Side-chain changes in a nanobody against a phage envelope protein

Target, a phage envelope protein or one domain of it: MFTLEQIKQAYDKVKTETDFAIYIQELIDLGIHGYDTFITDGRVVYYGDTDHEVSTAKKYEQLSVAATANKERFIESLVMHEGGQTDYYTFCQQASQSGIAKCRIDIIEMTSTYLTPEGDPIVIEKIPV

Starting nanobody, numbered sequentially along the chain: EVQLVESGGGVVQPGRSLRLSCAASGFKISDFFMHWVRQAPGKGLEWIGIILTDGYTYYNPSLKSLVTISRDDSTNTLYLQMNSLRAEDTAIYYCARHSLRSGLHNGNKYWGKGTLVTVSS

Modelled complex:
Amino acid sequence: MFTLEQIKQAYDKVKTETDFAIYIQELIDLGIHGYDTFITDGRVVYYGDTDHEVSTAKKYEQLSVAATANKERFIESLVMHEGGQTDYYTFCQQASQSGIAKCRIDIIEMTSTYLTPEGDPIVIEKIPV
Amino acid sequence: EVQLVESGGGVVQPGRSLRLSCAASGFKISDFFMHWVRQAPGKGLEWIGIILTDGYTYYNPSLKSLVTISRDDSTNTLYLQMNSLRAEDTAIYYCARHSLRSGLHNGNKYWGKGTLVTVSS
Repeated sequence: MFTLEQIKQAYDKVKTETDFAIYIQELIDLGIHGYDTFITDGRVVYYGDTDHEVSTAKKYEQLSVAATANKERFIESLVMHEGGQTDYYTFCQQASQSGIAKCRIDIIEMTSTYLTPEGDPIVIEKIPV
Repeated sequence: EVQLVESGGGVVQPGRSLRLSCAASGFKISDFFMHWVRQAPGKGLEWIGIILTDGYTYYNPSLKSLVTISRDDSTNTLYLQMNSLRAEDTAIYYCARHSLRSGLHNGNKYWGKGTLVTVSS
């Protein structure tokens, strides 16, 4: 069964986008099928093909998530963050205010999905590898 | 290999419309977020807009009424329609594939070479 220490060692190798493809392959080799990065508190939960899950510690106090998703505001927040206008925590605040609870990386489907607390997909993109 | 090739630029008169094309190869444009950006002479990059995988579009508010992004999945081509062109719209226009995943940046690896639009009487 995969451990948080094995995942941390794989993550510490990530330096560039090319390194991200290597990271994904290392997660595959560990039997990991995906992971959820929680916008609400910064923890990451990794899962595989069994009930086994491992979670990082939360990184900040839990953010409230708006009851109604607002895709336009969320895309604005993403574009601002991608453009370097906001740091990650500010992006998480804006995302939660737009109704987003987490980002799921699905390694089997090779997708990145931003989800509401109810699990509704708001934005989906393929993972470039 | 991933490639993006912009075309359709040239000299146009103020008030006219122009459609730019971005031919993509090495990936399906419907699988990724695609952007248009521009750079006017002596200026920094200005983001124009994004089209998401489901076709949803979002634009720079200052340009929203003047531009439309679309794509044709059968030809793997991204388009930028520009209307009511002004002299300040003179710029090199680029399309880009750029993931919005936080924490990692693509740099310029997946940018096209650009196409020059000159709005001049």

The structures and binding outcomes described here all come from computational prediction, not from measurement.

1. Q: What happens to binding if we change the binder's Asn106 to His?

A: Predicted binding is roughly unchanged. In CDR3, Asn106 only grazes Glu17 in a target loop, whereas the larger histidine ring rests against it. The closer contact brings no evident benefit, so the starting nanobody remains the template, the best design so far on which the next change is made.

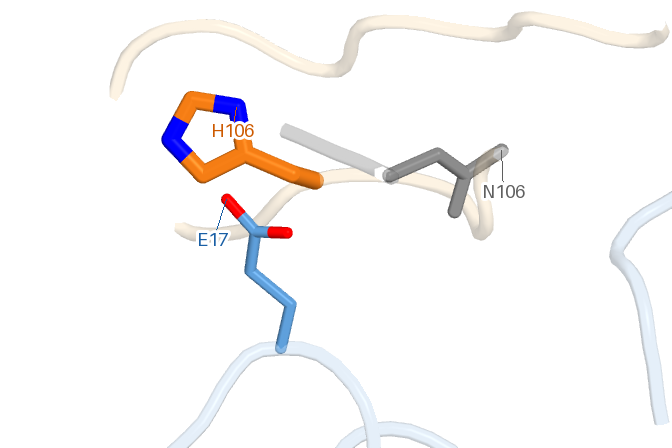
Asn106 to His beside target Glu17, with the old side chain gray, the new one orange and the target residue blue. In every panel, a dashed line is a polar contact in that particular model; the discussion ignores those that don't recur across predictions.

2. Q: How does the Asp31 to Thr design bind compared with the template?

A: It is predicted to bind far more weakly, and the change is dropped. Asp31, in CDR1, lies against the target's strand residue Lys126, and their backbones share a hydrogen bond. With threonine, the binder cannot be placed reliably. Losing a negative charge near the lysine, or adding a branch beside the paired backbone, may be responsible.

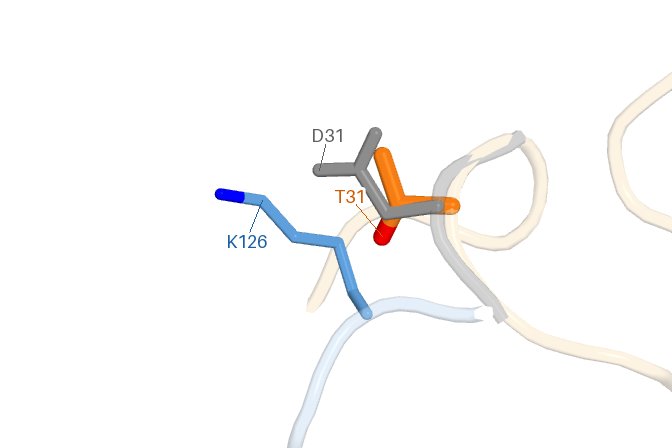
Asp31 to Thr, shown with target Lys126.

3. Q: Should I worry that changing Phe33 to His and His35 to Ala might harm binding?

A: Yes, binding is predicted to worsen greatly. Of these CDR1 residues, Phe33 contacts target Val123 and Glu125 and makes a backbone hydrogen bond to the latter, while His35 has no steady partner. The new design gives no dependable complex. Replacing the nonpolar phenyl ring is a plausible cause, but this pair cannot separate the two effects. Neither change is kept.

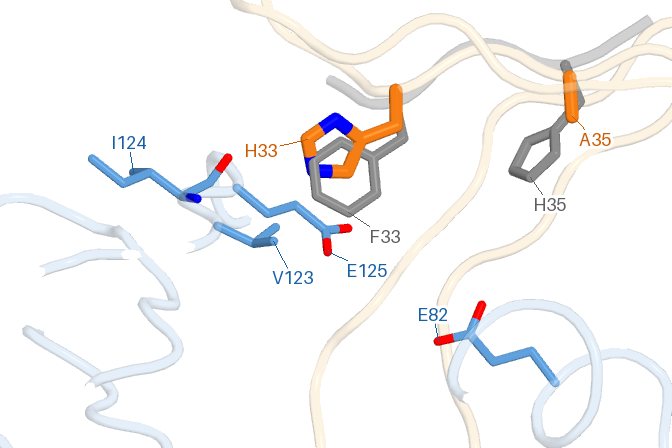
Phe33 to His and His35 to Ala, with target Glu82, Val123, Ile124 and Glu125.

4. Q: What do Tyr56 to Arg and Tyr110 to Lys do to the strength of the complex?

A: They weaken it in the prediction, so the template stands. Tyr56, in CDR2, leans on the target's helical Lys71 and Glu72, but arginine merely brushes target Ile75. In CDR3, the previously unengaged position 110 gains a backbone hydrogen bond to target Glu17. The binder shifts, gaining a salt bridge from its Asp31 to target Lys126 but losing the backbone hydrogen bonds of Asp31 and Phe33. That exchange may explain the decline, though neither change can be blamed alone.

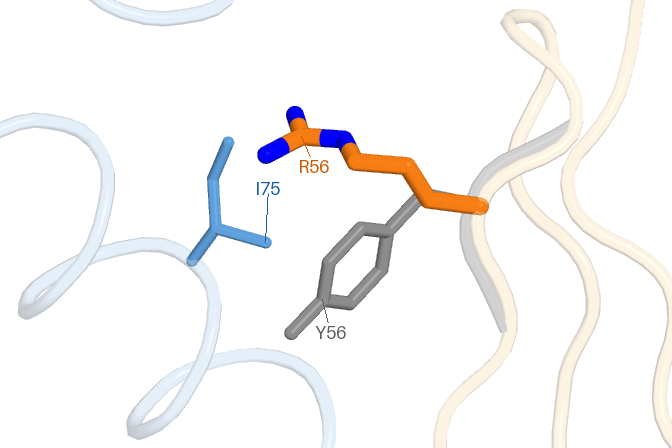
Tyr56 to Arg, shown with target Ile75.

5. Q: What happens to binding if we go with Tyr56 to Gly and His98 to Gln?

A: Modelled binding gets weaker, and both changes are discarded. Glycine gives up the tyrosine's contacts with target Lys71 and Glu72. In CDR3, His98 hydrogen-bonds to target Glu82, whereas glutamine only skims Glu82 and Glu125. The binder's Phe33 also loses its backbone hydrogen bond. A new salt bridge from binder Lys64 to target Glu72 apparently cannot compensate, and either change could carry the cost.

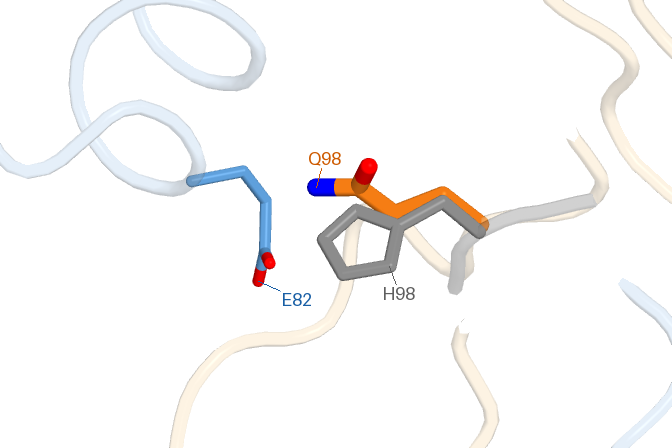
His98 to Gln, shown with target Glu82.

6. Q: How does the Ile50 to Gly design compare with the template?

A: It is expected to bind much more weakly and is set aside. Ile50, in CDR2, makes only glancing contact with target Ile75 and Val79, yet with glycine no convincing binding arrangement emerges. Such light contacts do not explain so large a loss. The isoleucine may support neighbouring binder residues, a job that flexible glycine could not do.

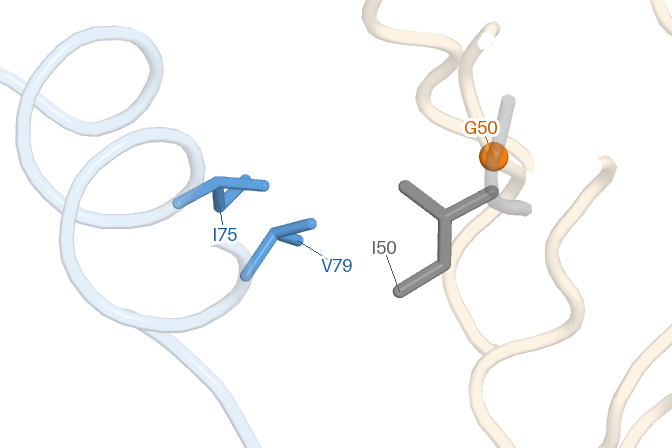
Ile50 to Gly, with target Ile75 and Val79.

7. Q: Is there reason to fear that Lys109 to Trp might spoil binding?

A: No, it is predicted to enhance binding. Lys109, in CDR3, has no lasting target contact, while tryptophan lightly touches target Glu17 and Glu82. Binder Ser102 now meets target Ile105, and binder His105 meets target Tyr11, although the binder's Leu52 and Leu104 lose contact with target Val123 and Phe20, respectively. The bulky ring may act mainly by repositioning CDR3. This design becomes the template.

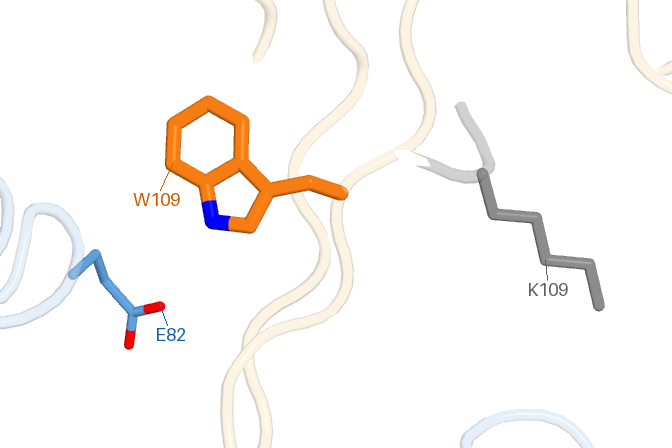
Lys109 to Trp, shown with target Glu82.

8. Q: What does Phe33 to Tyr do to the strength of the complex?

A: It sharply weakens the predicted complex, so phenylalanine stays. Phe33 sits against Val123 and Glu125 on the target strand, and with tyrosine there is no trustworthy placement of the binder. The only addition is a hydroxyl group, which suggests that this site has no room for it or cannot satisfy a buried polar group.

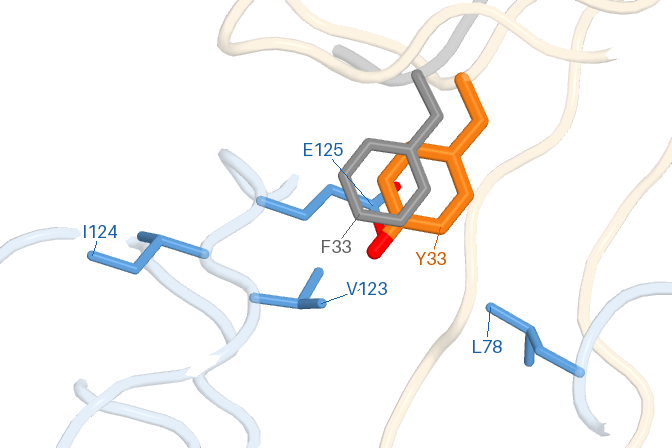
Phe33 to Tyr, with target Leu78, Val123, Ile124 and Glu125.

9. Q: What happens to binding if we change Asn106 to Lys?

A: Computed binding improves, and Lys106 joins Trp109 in the template. The asparagine has no steady partner in this background, but lysine reaches the target's helical Glu82. Binder Trp109 also settles against Glu82, while binder Phe33 and His98 gain contacts with target Ile124 and Leu78, respectively. A long, positive side chain probably suits this acidic spot, although no salt bridge is seen.

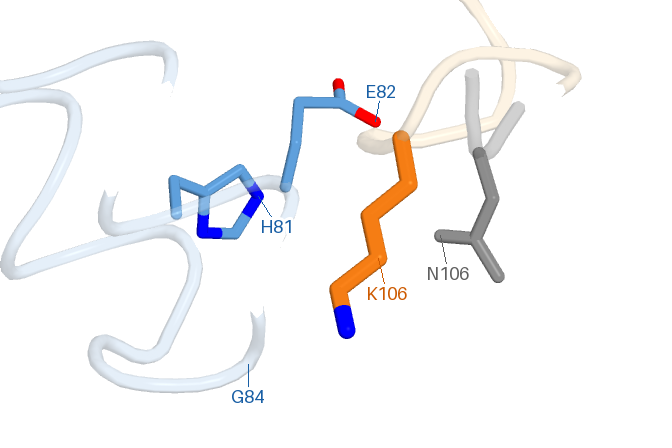
Asn106 to Lys, with target His81, Glu82 and Gly84.

10. Q: How does the Ser102 to Gly design bind relative to the template?

A: It is predicted to bind about as well. Ser102, in CDR3, touches the target's strand residue Cys103, and glycine instead makes a backbone hydrogen bond to target Thr37. Binder Phe32 and Leu104 pick up contacts, but Trp109 lets go of target Glu82 and His98 of target Leu78. The gains and losses appear to cancel, and serine is retained.

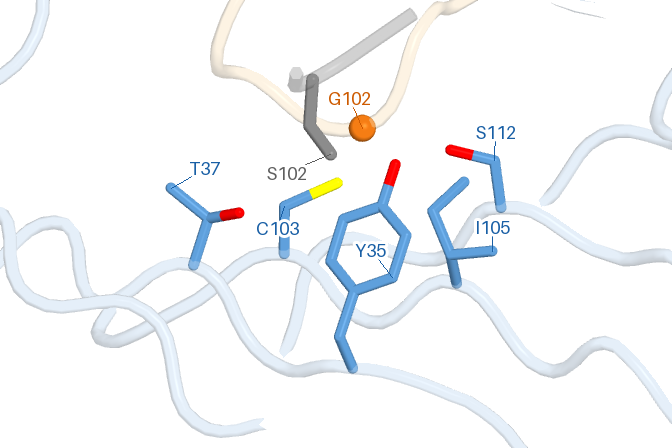
Ser102 to Gly, with target Tyr35, Thr37, Cys103, Ile105 and Ser112.

11. Q: Should I be concerned about binding if Ser102 changes to Ile?

A: Yes, binding is predicted to worsen, so the template is unchanged. Despite its larger nonpolar surface, isoleucine loses the serine's contact with target Cys103 and finds no steady replacement. Binder Leu100 also parts from target Ser112. Since glycine is tolerated here, the likely problem is that a bulky, branched side chain cannot fit against these strands.

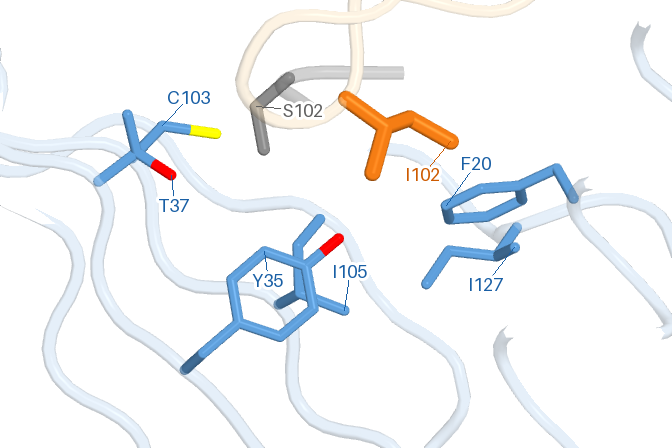
Ser102 to Ile, with target residues including Tyr35, Thr37, Cys103 and Ile105.

12. Q: What does Asp31 to Glu do to the strength of the complex?

A: It weakens the modelled complex and is not adopted. Glutamate preserves the charge, the contact with target Lys126 and the hydrogen bond between backbones. The losses appear elsewhere, as binder Phe33, His98 and Leu100 separate from target Ile124, Leu78 and Ser112, respectively. Taken with the threonine result, this suggests that aspartate's particular size and shape help seat the binder.

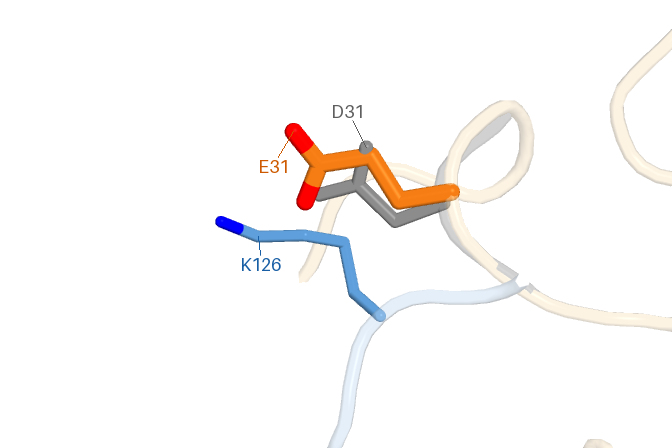
Asp31 to Glu, shown with target Lys126.

13. Q: What happens to binding if we go with Phe33 to His on its own?

A: Predicted binding gets far weaker, and Phe33 is kept. Histidine still touches target Val123 and Glu125 and hydrogen-bonds to Glu125, but no longer reaches Ile124. Despite some new contacts elsewhere, binder His98 loses target Leu78, and binder Leu100 loses target Ser112 and Tyr114. Histidine is thus costly even without the Ala35 of design 3. As with tyrosine, a more polar ring seems poorly suited to this largely nonpolar patch.

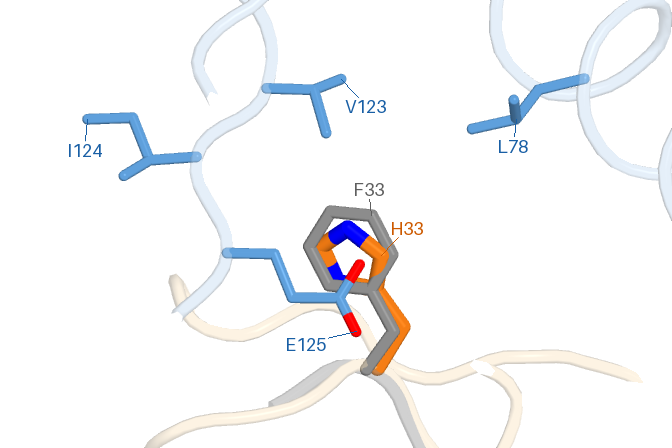
Phe33 to His, with target Leu78, Val123, Ile124 and Glu125.

14. Q: How does the Arg101 to Phe design bind compared with the template?

A: It binds more weakly in the prediction, so arginine remains. Both side chains at this CDR3 position lie against the target's helical Phe20, and pairing two aromatic rings brings no apparent reward. Binder Leu100 loses contact with target Ser112 and Glu125, and binder His98 with target Leu78. The rigid ring may displace the loop where a flexible chain can adapt.

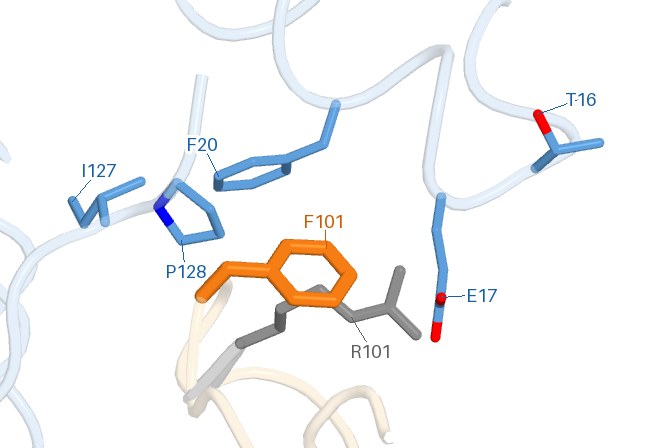
Arg101 to Phe, with target Thr16, Glu17, Phe20, Ile127 and Pro128.

15. Q: Should I worry about combining Phe33 to Gln with Tyr56 to Ser?

A: Yes, binding is expected to suffer badly, and the pair is rejected. In the template, Phe33 covers target Val123, Ile124 and Glu125, and Tyr56 rests on target Lys71. With both rings replaced by smaller polar groups, no reliable complex is found. The other results at position 33 make glutamine a suspect, but the serine's share is unknown.

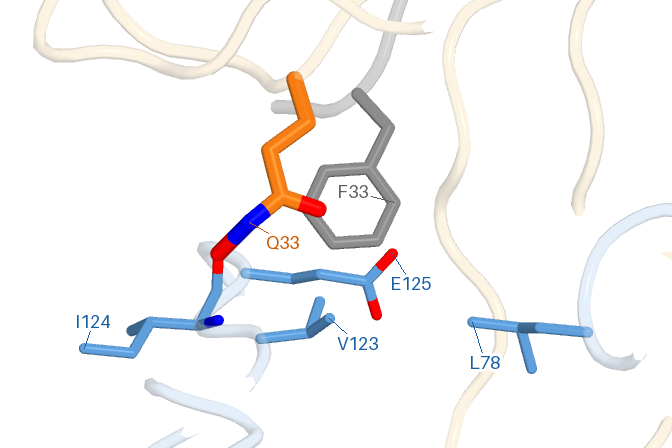
Phe33 to Gln, with target Leu78, Val123, Ile124 and Glu125.

16. Q: What do Ser99 to Val and His105 to Gly do to the strength of the complex?

A: They are predicted to strengthen it, and both CDR3 changes enter the template. Valine keeps the serine's contact with the target's loop residue Pro128. Glycine gives up the histidine's backbone hydrogen bond to target His81 and its contact with target Tyr88. Meanwhile, binder Phe32 gains target Glu125, and binder Leu104 gains target Phe20. Valine may better match the nonpolar proline, and glycine may let the loop resettle, but neither is tested alone.

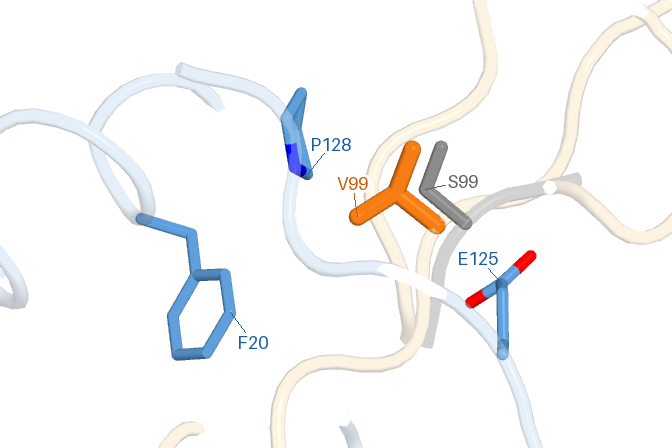
Ser99 to Val, with target Phe20, Glu125 and Pro128.

17. Q: What happens to binding if we change Arg101 to Gln?

A: Very little happens to predicted binding, and the template keeps arginine. Glutamine lies against target Phe20 as arginine does, so the positive charge seems dispensable. Given the decline with phenylalanine, this position appears to prefer a flexible chain with a polar tip.

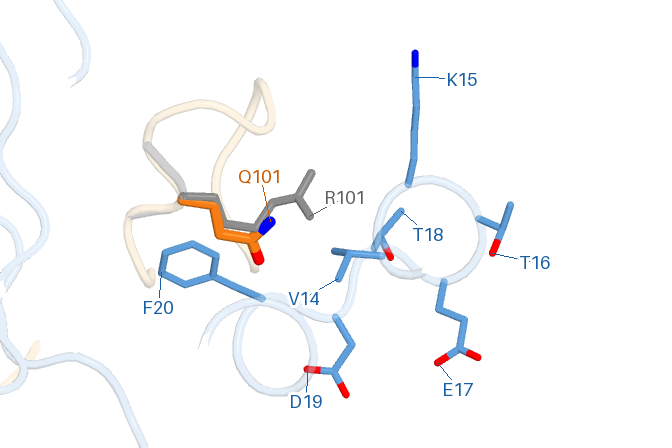
Arg101 to Gln, with target residues Val14 through Phe20.

18. Q: How does the Asn108 to His design bind relative to the template?

A: Its computed binding is about the same, so the change is not carried forward. Asn108, in CDR3, brushes target Thr18, Asp19 and Phe20, while histidine settles against target Glu17. As in design 1, bringing a histidine against this loop glutamate makes no clear difference.

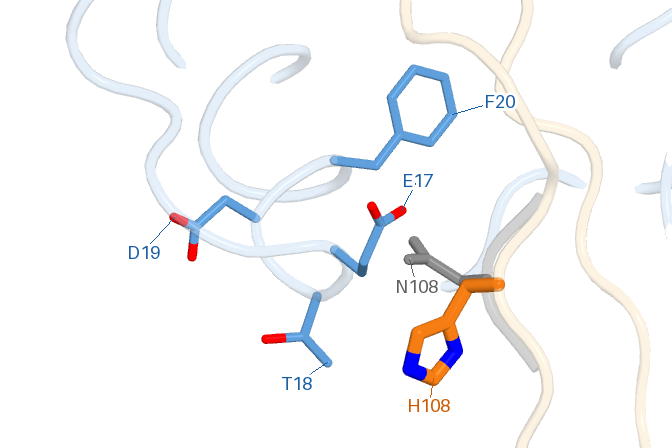
Asn108 to His, with target Glu17, Thr18, Asp19 and Phe20.

The best design overall is design 16, which carries Ser99 to Val, His105 to Gly, Asn106 to Lys and Lys109 to Trp. It is predicted to bind far better than the starting nanobody, with a confidently modelled interface.

Its sequence is: EVQLVESGGGVVQPGRSLRLSCAASGFKISDFFMHWVRQAPGKGLEWIGIILTDGYTYYNPSLKSLVTISRDDSTNTLYLQMNSLRAEDTAIYYCARHVLRSGLGKGNWYWGKGTLVTVSS

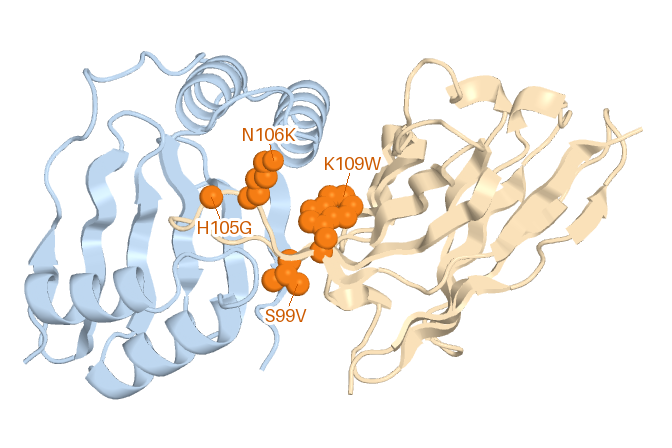
The whole final complex, with the target pale blue, the binder pale orange and the side chains that differ from the start as orange spheres.

The predictions favor a binder that fits closely along the target strand from Val123 to Lys126. The binder's Asp31, Phe33, Thr53 and Leu100 all hydrogen-bond to this stretch. Position 31 does best with the short aspartate, and position 33 with a plain, nonpolar phenyl ring.

Along the target helix from Lys71 to Glu82, the binder's Trp47, Leu52, Tyr56 and Tyr58 supply aromatic and aliphatic surface, and its Asp54 forms a salt bridge with target Lys71, though none of these is changed in isolation. Around target Glu82, the predictions favor hydrogen-bond donors and a long positive chain, supplied by binder His98, Trp109 and Lys106. Elsewhere in CDR3, they favor a small residue at 102, a flexible polar one at 101, and Val99 together with Gly105.

The changes to avoid, by these predictions, are added polarity at binder position 33, a longer or branched residue at 31, glycine in place of Ile50, a phenyl ring at 101 and branched bulk at 102.